# Antibody Fv variants against a PRD domain-containing protein from Bacilli

Target sequence: MGQILPKEEAANIAFHIINAQNTVSLTNKGMDYAKLVGGVADIVKYELKIDFDIEGVHYQRFITHLKFFIQRYFDGKMINENDDGLFEQIAILYPKALAVAYKAKEYIEILYETKINKEEITYLTVHINRLMSNNNIHDEEINDNKK

Starting Fv: VH: QVQLPESGPRLVKPSETLSLTCSVSGESVSSSYYEWTWIRQHPGKGLEWIGNIYGSDKTDYSPSLKTRLTISIDTSKNQFYLRLNSATAADTAVYYCARRALGLEIPLLGNNDGDVWGQGTTVTVSS VL: DIVMTQSPLSLPVTPGEPASISCRSSQSYVDDDLSPTVDWYLQKPGQSPQLLIYLDFDRASGVPDRFSGSGSGTYFTLKISRVEAEDVGVYYCMQSLHSPRTFGQGTKVEIK

A model of the two together, with the target as the first chain:
Amino acid sequence: MGQILPKEEAANIAFHIINAQNTVSLTNKGMDYAKLVGGVADIVKYELKIDFDIEGVHYQRFITHLKFFIQRYFDGKMINENDDGLFEQIAILYPKALAVAYKAKEYIEILYETKINKEEITYLTVHINRLMSNNNIHDEEINDNKK
Amino acid sequence: QVQLPESGPRLVKPSETLSLTCSVSGESVSSSYYEWTWIRQHPGKGLEWIGNIYGSDKTDYSPSLKTRLTISIDTSKNQFYLRLNSATAADTAVYYCARRALGLEIPLLGNNDGDVWGQGTTVTVSS
Amino acid sequence: DIVMTQSPLSLPVTPGEPASISCRSSQSYVDDDLSPTVDWYLQKPGQSPQLLIYLDFDRASGVPDRFSGSGSGTYFTLKISRVEAEDVGVYYCMQSLHSPRTFGQGTKVEIK
């Protein structure tokens, strides 16, 4: 019972660390995009309980897509189709990856004012799901496989 | 299938405006999942990026061309355009338009995740 | 502008053997910015460029698995595990993350 909280505590700790760092950055200088990418990657690692091979191609591919997401977010070039259809399909198909993507969304939006739209959440969800699949993490857990 | 034929005058006089059209079929030019791109290749040389336009009509231009360059979209005709003012002989090249992926690999879209390029059109700037 | 420097500029190959092309980005980015990403293109004689690899690692649809990309930081590599005659042409890397997008000089691959 009492051991079900570590992920919330880790997310809160990451939030406080990043918030303090970005408060200094926002008041004095431009963005530290590399630190933001690292913060999101840490949230994903924590929520998925994965010890990634940081030199492996799967982790590096995820980081590369995350770089593109961060670049679009700050450049004001977010994907925008004015259509929720794909997001709704992704929410049905990849609920665990979507939950992780929302943690990343909350983290970024606490630090910055611009809201992340559903199309960009769909983008994140797809790439988190790809990372999960490459690490044999699905909506199936070990207990579900034994049913 | 997505296709991107280029069209426009093949000969442009110096100081005039180089104008090209990319006609997009098989996909909406207003899609923001892609960069809509102009690239050129000078005779016997490599590729040079000219600029992008996004479905929201935001643009991103090569700094060396920016003061002469306009890229625009017409969603009703499903086309995007290149205008390069004050043409010189240095603008002689094969011009390509392209749809470039933004790293989206979403099978649910049914889209090809790779680039699509036009066949290229040669533009000569000469008196 | 990030300058992309390809090596070699000319690569004669024997079919069946491996080939490797490198691309190095200049060090014009700042420490708190993102390191560049690379796309790889092949332009076969008389044709438009075609995408082989995007975002350092990912093969484009329809590209054979003998093509692979790798790299990080400022150094990127395209490998062909077993060259085939149809692989001749000019290979370009392109820096794809930062504005402006910039191409390498090209590597001409031809049969010995």

The site was mostly helical. The light chain lay against Tyr33, Ala34 and the stretch from Val57 to Gln71, while the heavy chain covered the Gly76 to Glu81 loop and the helix bearing Tyr123 and Arg130. Binder residues carry the prefix H: or L:, target residues carry none, and numbering is sequential along each chain.

Nothing was tested in the laboratory, so all structures and effects on binding are computed predictions. Each variant was built on and compared with the template, the best design up to that point.

## CDR-L2 and the edges of the site

The first variant carried L:L55I, at a leucine that packed against Thr64 and Phe68. Predicted affinity was about unchanged, and the template was kept. Isoleucine retained both partners and reached His65, although H:Ile106 lost Val126 and L:Asp58 packed less against Arg61. The patch appeared to accept either hydrophobic shape.

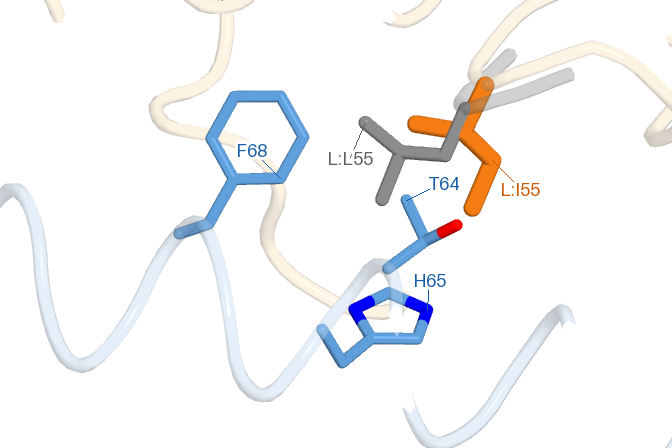
L:L55I beside Thr64, His65 and Phe68, with the old side chain gray, the new one orange and target residues blue. Here and below, any dashes link polar atoms that lie close in one sampled model; some don't hold up in repeat predictions, and the text doesn't count them.

H:S32M was paired with L:L34F. The serine had packed on Ile79 and Asn80 and hydrogen-bonded to Asn80 and Glu81, while the leucine lay against Tyr33, Ala34 and Lys67. The pair was predicted to weaken binding greatly. Phenylalanine added contact with Val37, but methionine kept only the backbone hydrogen bond to Glu81. Losing the serine hydroxyl plausibly contributed, though the replacements were not separated.

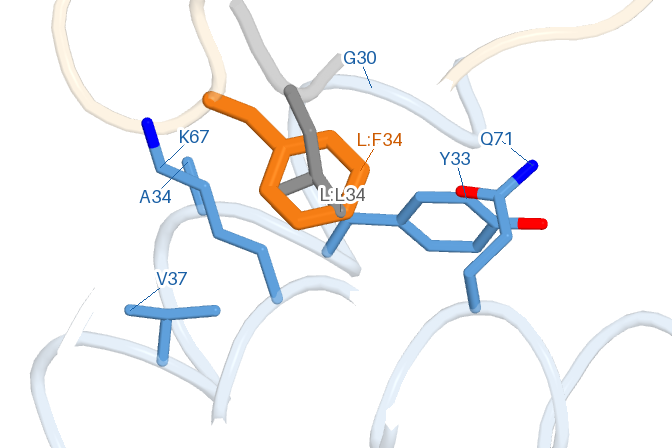
L:L34F among Tyr33, Ala34, Val37 and Lys67.

## CDR-H3 and the light-chain loops

The next variant combined H:L108P, at a leucine touching Leu86, with L:L97K, at one packed against Lys67, Phe68 and Gln71. It ranked far worse, and no reliable bound structure emerged. Lysine would bring a positive charge close to Lys67 and proline could distort CDR-H3, so either might have been responsible.

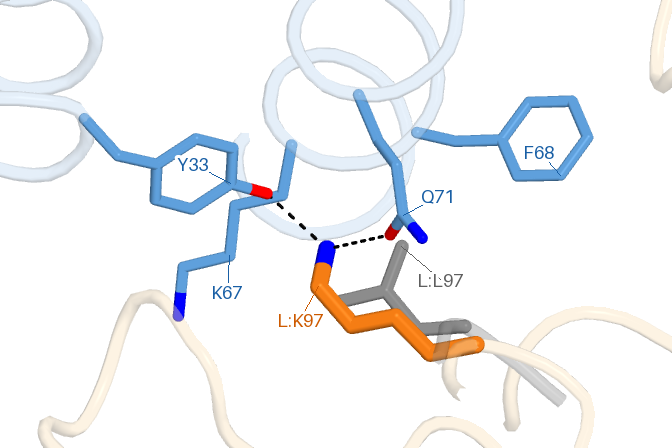
L:L97K with Tyr33, Lys67, Phe68 and Gln71.

H:G103P and H:I106R both altered CDR-H3, where the glycine backbone hydrogen-bonded to His65 and His127 and the isoleucine packed on Leu86 and Val126. Predicted affinity fell steeply, and the binder could not be placed with confidence. Proline lacks both glycine's flexibility and its backbone NH, and arginine may have suited the nonpolar neighbours poorly.

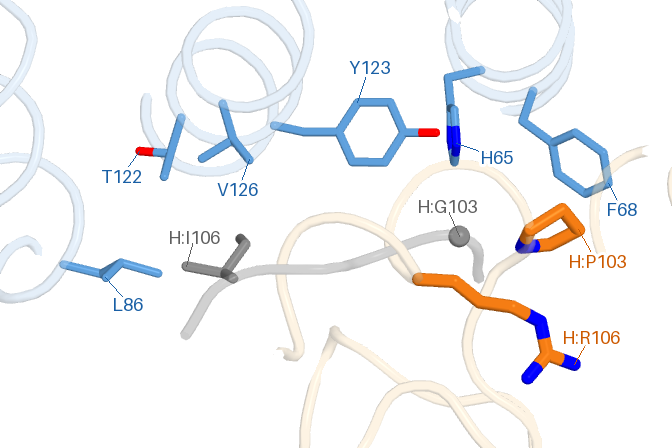
H:G103P and H:I106R laid onto the template's pose, near His65, Phe68, Leu86, Tyr123 and Val126.

L:D58Y replaced an aspartate that packed on Arg61 and formed a salt bridge with it, and L:S96R replaced a serine that only grazed Phe68. This variant was a much poorer predicted binder, with an uncertain pose. A long, charged arginine may have been hard to accommodate beside Phe68, but the pair alone could not establish the cause.

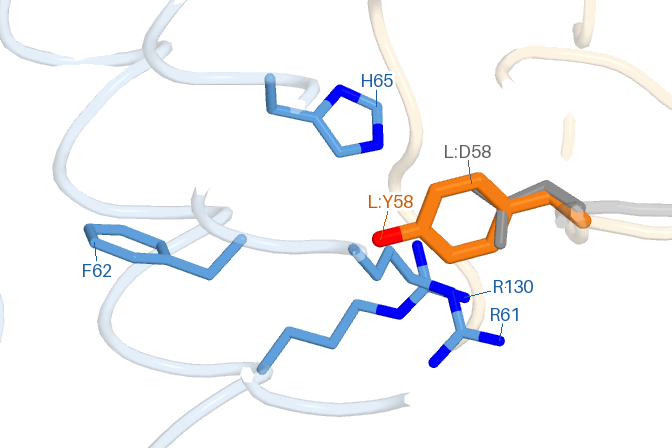
L:D58Y laid onto the template's pose, near Arg61, Phe62, His65 and Arg130.

H:I106N changed the isoleucine on Leu86 and Val126, together with L:S35Y at a serine that bonded to Lys67 through both backbone and side chain. The combination was predicted to diminish binding. H:Asn106 found no stable partner, and L:Tyr35 kept only the backbone bond. H:Pro107 took up Val126 and the L:Leu97 backbone bonded to Gln71, but these gains apparently did not offset the losses.

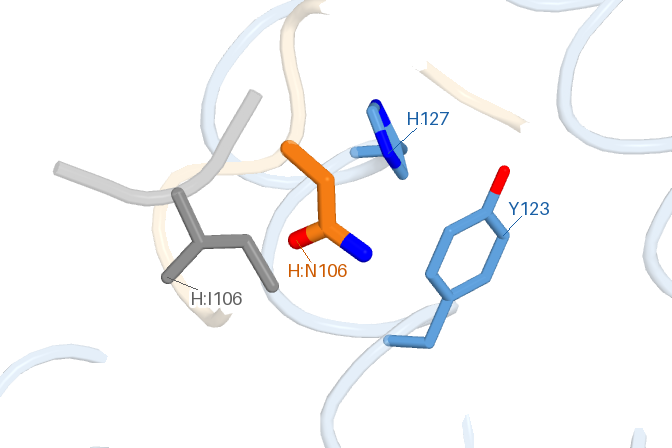
H:I106N near Tyr123 and His127, with the template laid onto the variant's pose.

L:D33R, at an aspartate that brushed Tyr33 and Ala34, was combined with L:L55W, at the leucine on Thr64 and Phe68. The variant ranked about level with the template, which was retained. In a shifted pose, arginine packed on Ala34 and Val37 and bonded to the Ala34 backbone, while tryptophan added His65. New backbone bonds formed to Lys67 and Gln71, but packing was lost elsewhere on Val126, Lys67 and Arg61, so gains and losses may have cancelled.

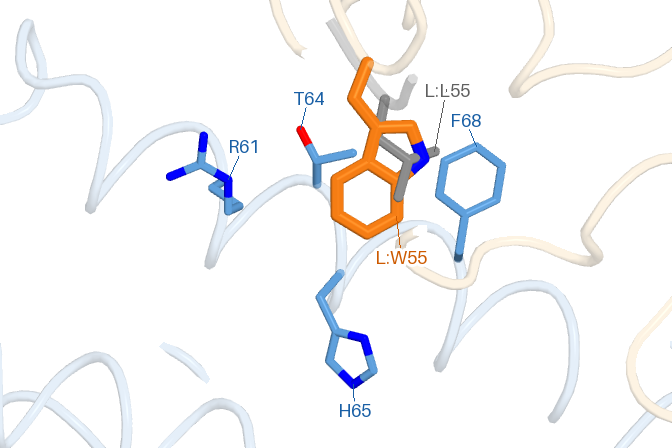
L:L55W beside Arg61, Thr64, His65 and Phe68.

## The Phe68 patch and its surroundings

L:D56P, at a residue in marginal contact with Thr64, accompanied L:L97A, at the leucine on Lys67, Phe68 and Gln71. Predicted affinity dropped sharply, and no dependable pose was found. Alanine would leave most of the leucine's space empty, although proline might also have strained CDR-L2.

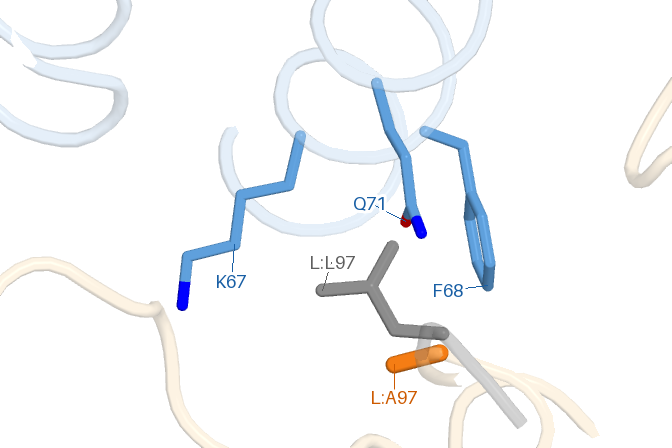
L:L97A facing Lys67, Phe68 and Gln71.

L:L97V changed the same leucine on its own. It was predicted to weaken binding severely, again without a credible complex. Valine is hydrophobic but shorter, and it branches next to the backbone. The position therefore seemed to need leucine's reach and shape as well as its nonpolar character.

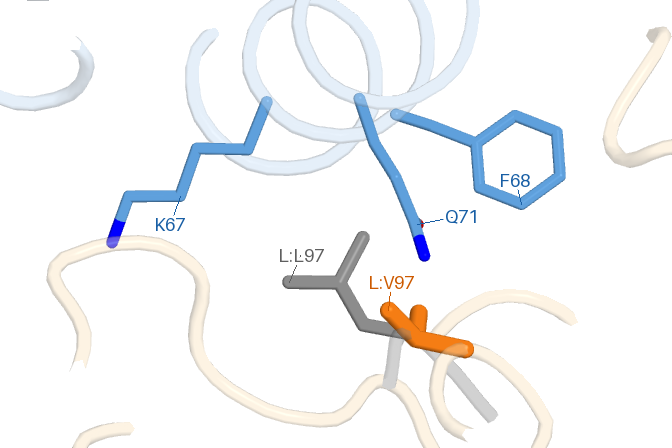
L:L97V facing Lys67, Phe68 and Gln71.

L:D32P and L:T37F were made together in CDR-L1. The aspartate had touched the target's Asp32 and shared a backbone-to-backbone hydrogen bond with Tyr33, and the threonine had packed on Phe68. The variant ranked far worse, and its placement was unresolved. Proline could have disrupted the backbone pairing, or the added ring could have crowded Phe68.

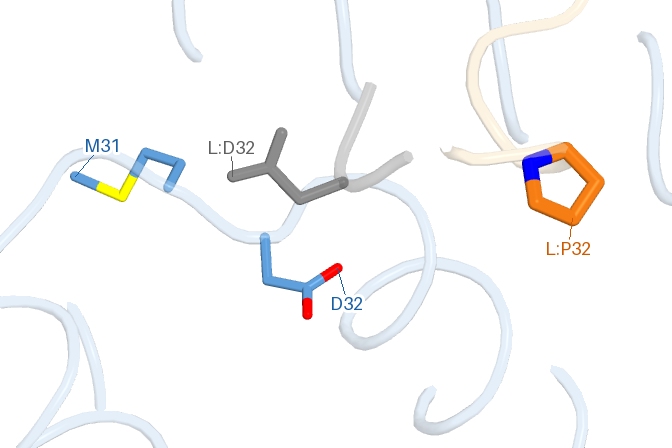
L:D32P laid onto the template's pose, next to the target's Met31 and Asp32.

H:L102A and L:D56T changed residues with only glancing contacts, the leucine with Phe68, Arg72 and Tyr123 and the aspartate with Thr64. The result was a far poorer predicted binder with no trustworthy pose. Such light contacts did not explain the loss, and either residue may instead have supported the shape of its loop.

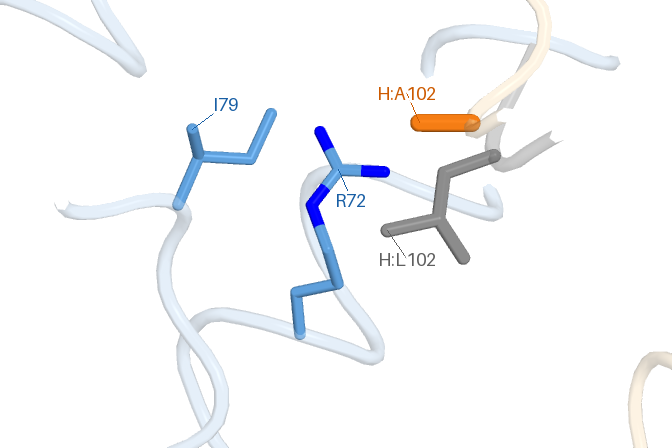
H:L102A laid onto the template's pose, near Arg72 and Ile79.

## CDR-H1 at the Ile79 to Glu81 loop

H:S32K singly replaced the serine that packed on Ile79 and Asn80 and bonded to Asn80 and Glu81. Predicted affinity fell. Lysine kept the Asn80 packing and the backbone bond to Glu81, but formed no salt bridge and lost the other interactions. CDR-H3 contacts also rearranged, and L:Thr37 left Phe68. Taken with the methionine variant, this suggested that a short hydroxyl side chain fitted the loop better than a long one.

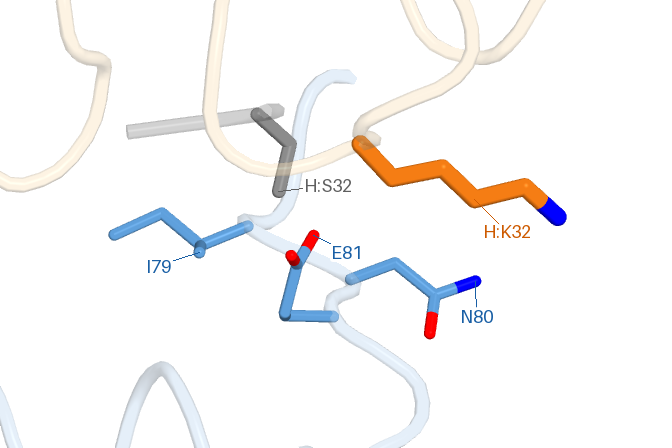
H:S32K against Ile79, Asn80 and Glu81.

## CDR-L3 and CDR-L1 against the helices

L:L97D put an acid in place of the leucine on Lys67, Phe68 and Gln71. It was predicted to diminish binding drastically, leaving no well-defined complex. Any attraction to Lys67 was apparently insufficient, probably because a short, charged side chain could not replace the packing on Phe68.

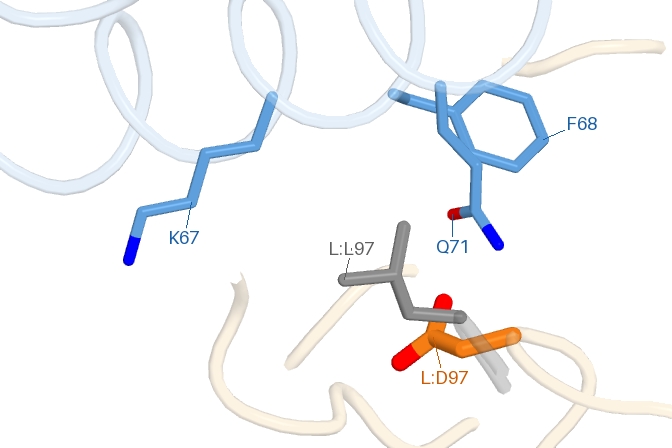
L:L97D facing Lys67, Phe68 and Gln71.

L:S96I changed the adjacent serine, which had scarcely reached Phe68. This replacement was predicted to strengthen binding, and the variant became the template. Isoleucine packed against Phe68, while L:Leu97 gave up its packing on Gln71. Covering more of the aromatic ring with a nonpolar side chain was the likely benefit.

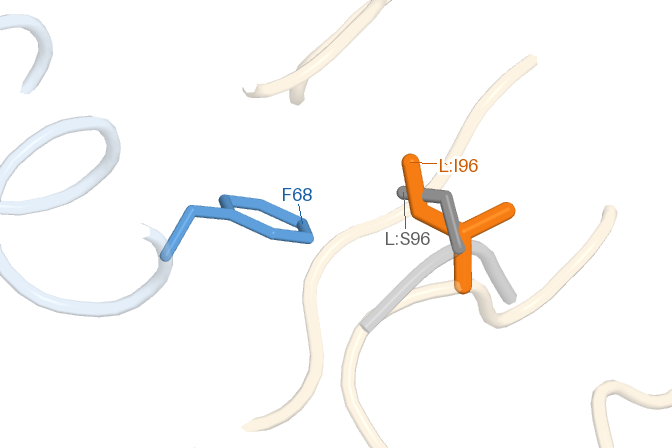
L:S96I next to Phe68.

L:D33Y, at an aspartate that now only brushed Ala34, was combined with L:R101P, at an arginine with no persistent target contact. Predicted affinity rose, and both replacements were carried forward. Tyrosine packed on Ala34, Val37, Gly38 and Ile63, a largely nonpolar surface well suited to a ring, while proline made no steady contact. Across the interface, H:Glu35 gained a salt bridge to Lys77, H:Leu102 packed on that lysine, and H:Tyr54 bonded to the Met78 backbone. The tyrosine offered the more direct explanation, but an indirect effect of the proline could not be excluded.

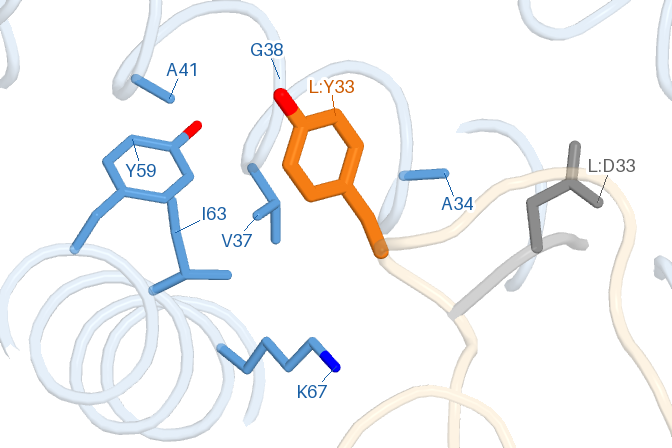
L:D33Y near Ala34, Val37, Gly38 and Ile63, with the preceding template laid onto the variant's pose.

## CDR-H3 near Tyr123 and CDR-L2 near Arg61

H:I106F and H:L109I were introduced together. In the current template, H:Ile106 packed on Tyr123, and H:Leu109 lightly touched Leu86 and Tyr123. The variant was a better predicted binder and became the template. Neither new side chain held a steady contact with the target, though H:Ser31 gained a hydrogen bond to Glu81. Local contacts did not account for the improvement, which may have reflected a change in loop conformation.

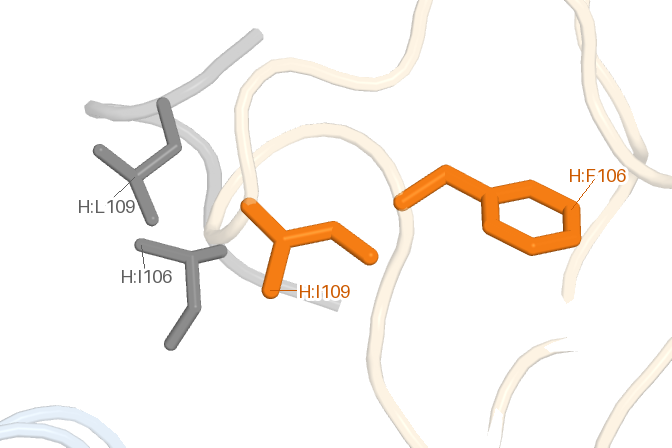
H:I106F and H:L109I, with the preceding template laid onto the variant's pose and no target residue close enough to be drawn.

L:D58Y was then made alone, at the aspartate salt-bridged to Arg61. Predicted affinity stayed about the same, and the replacement was not adopted. Tyrosine packed on His65 and hydrogen-bonded to it, perhaps compensating for the salt bridge, while L:Leu34 lost Gly30 and L:Phe57 lost Val57. This pointed to L:S96R as the likelier cause of the earlier pair's poor showing, although the templates differed.

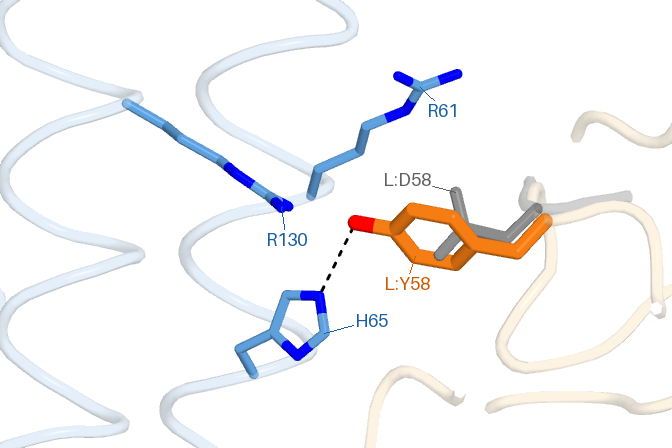
L:D58Y near Arg61, His65 and Arg130.

## The resulting interface

The best design carried H:I106F, H:L109I, L:D33Y, L:S96I and L:R101P. It ranked far better than the starting Fv, and its interface was predicted with confidence.

Final Fv: VH: QVQLPESGPRLVKPSETLSLTCSVSGESVSSSYYEWTWIRQHPGKGLEWIGNIYGSDKTDYSPSLKTRLTISIDTSKNQFYLRLNSATAADTAVYYCARRALGLEFPLIGNNDGDVWGQGTTVTVSS VL: DIVMTQSPLSLPVTPGEPASISCRSSQSYVDDYLSPTVDWYLQKPGQSPQLLIYLDFDRASGVPDRFSGSGSGTYFTLKISRVEAEDVGVYYCMQILHSPPTFGQGTKVEIK

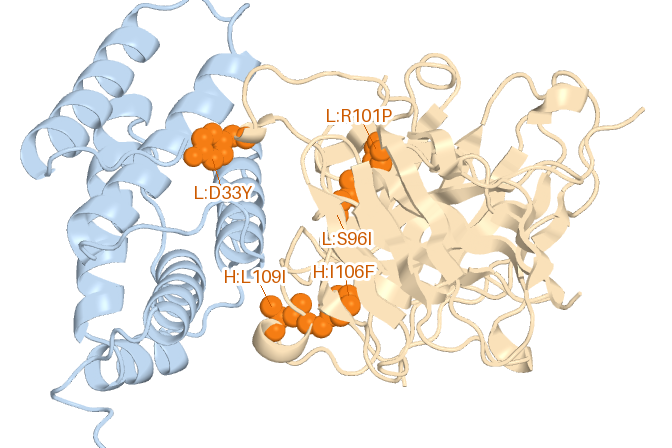
The final complex, with the target pale blue, the binder pale orange and the side chains that differ from the start as orange spheres.

The predictions favored nonpolar cover for Phe68, with leucine at L:97 and isoleucine at L:96, flanked by L:Thr37 and L:Leu55. They also favored tyrosine at L:33 against the Ala34 to Gly38 surface, although it was tested only alongside L:R101P. Polar anchors came from H:Ser32 at Asn80 and Glu81, L:Ser35 at Lys67, and the acids H:Glu35 at Lys77 and H:Glu105 at Arg130. In CDR-H3, H:Leu104 and H:Leu108 packed on Tyr123, and the backbone at H:102 and H:103 bonded to Arg72. L:55 and L:58 tolerated the alternatives tried.

The predictions argued most clearly against shorter or charged side chains at L:97 and long ones at H:32. With less certainty, because the evidence came from paired replacements, they disfavored arginine at L:96, polar residues at H:106, changes to L:Asp56, and proline where the backbone bonded to the target, as at H:103 and L:32.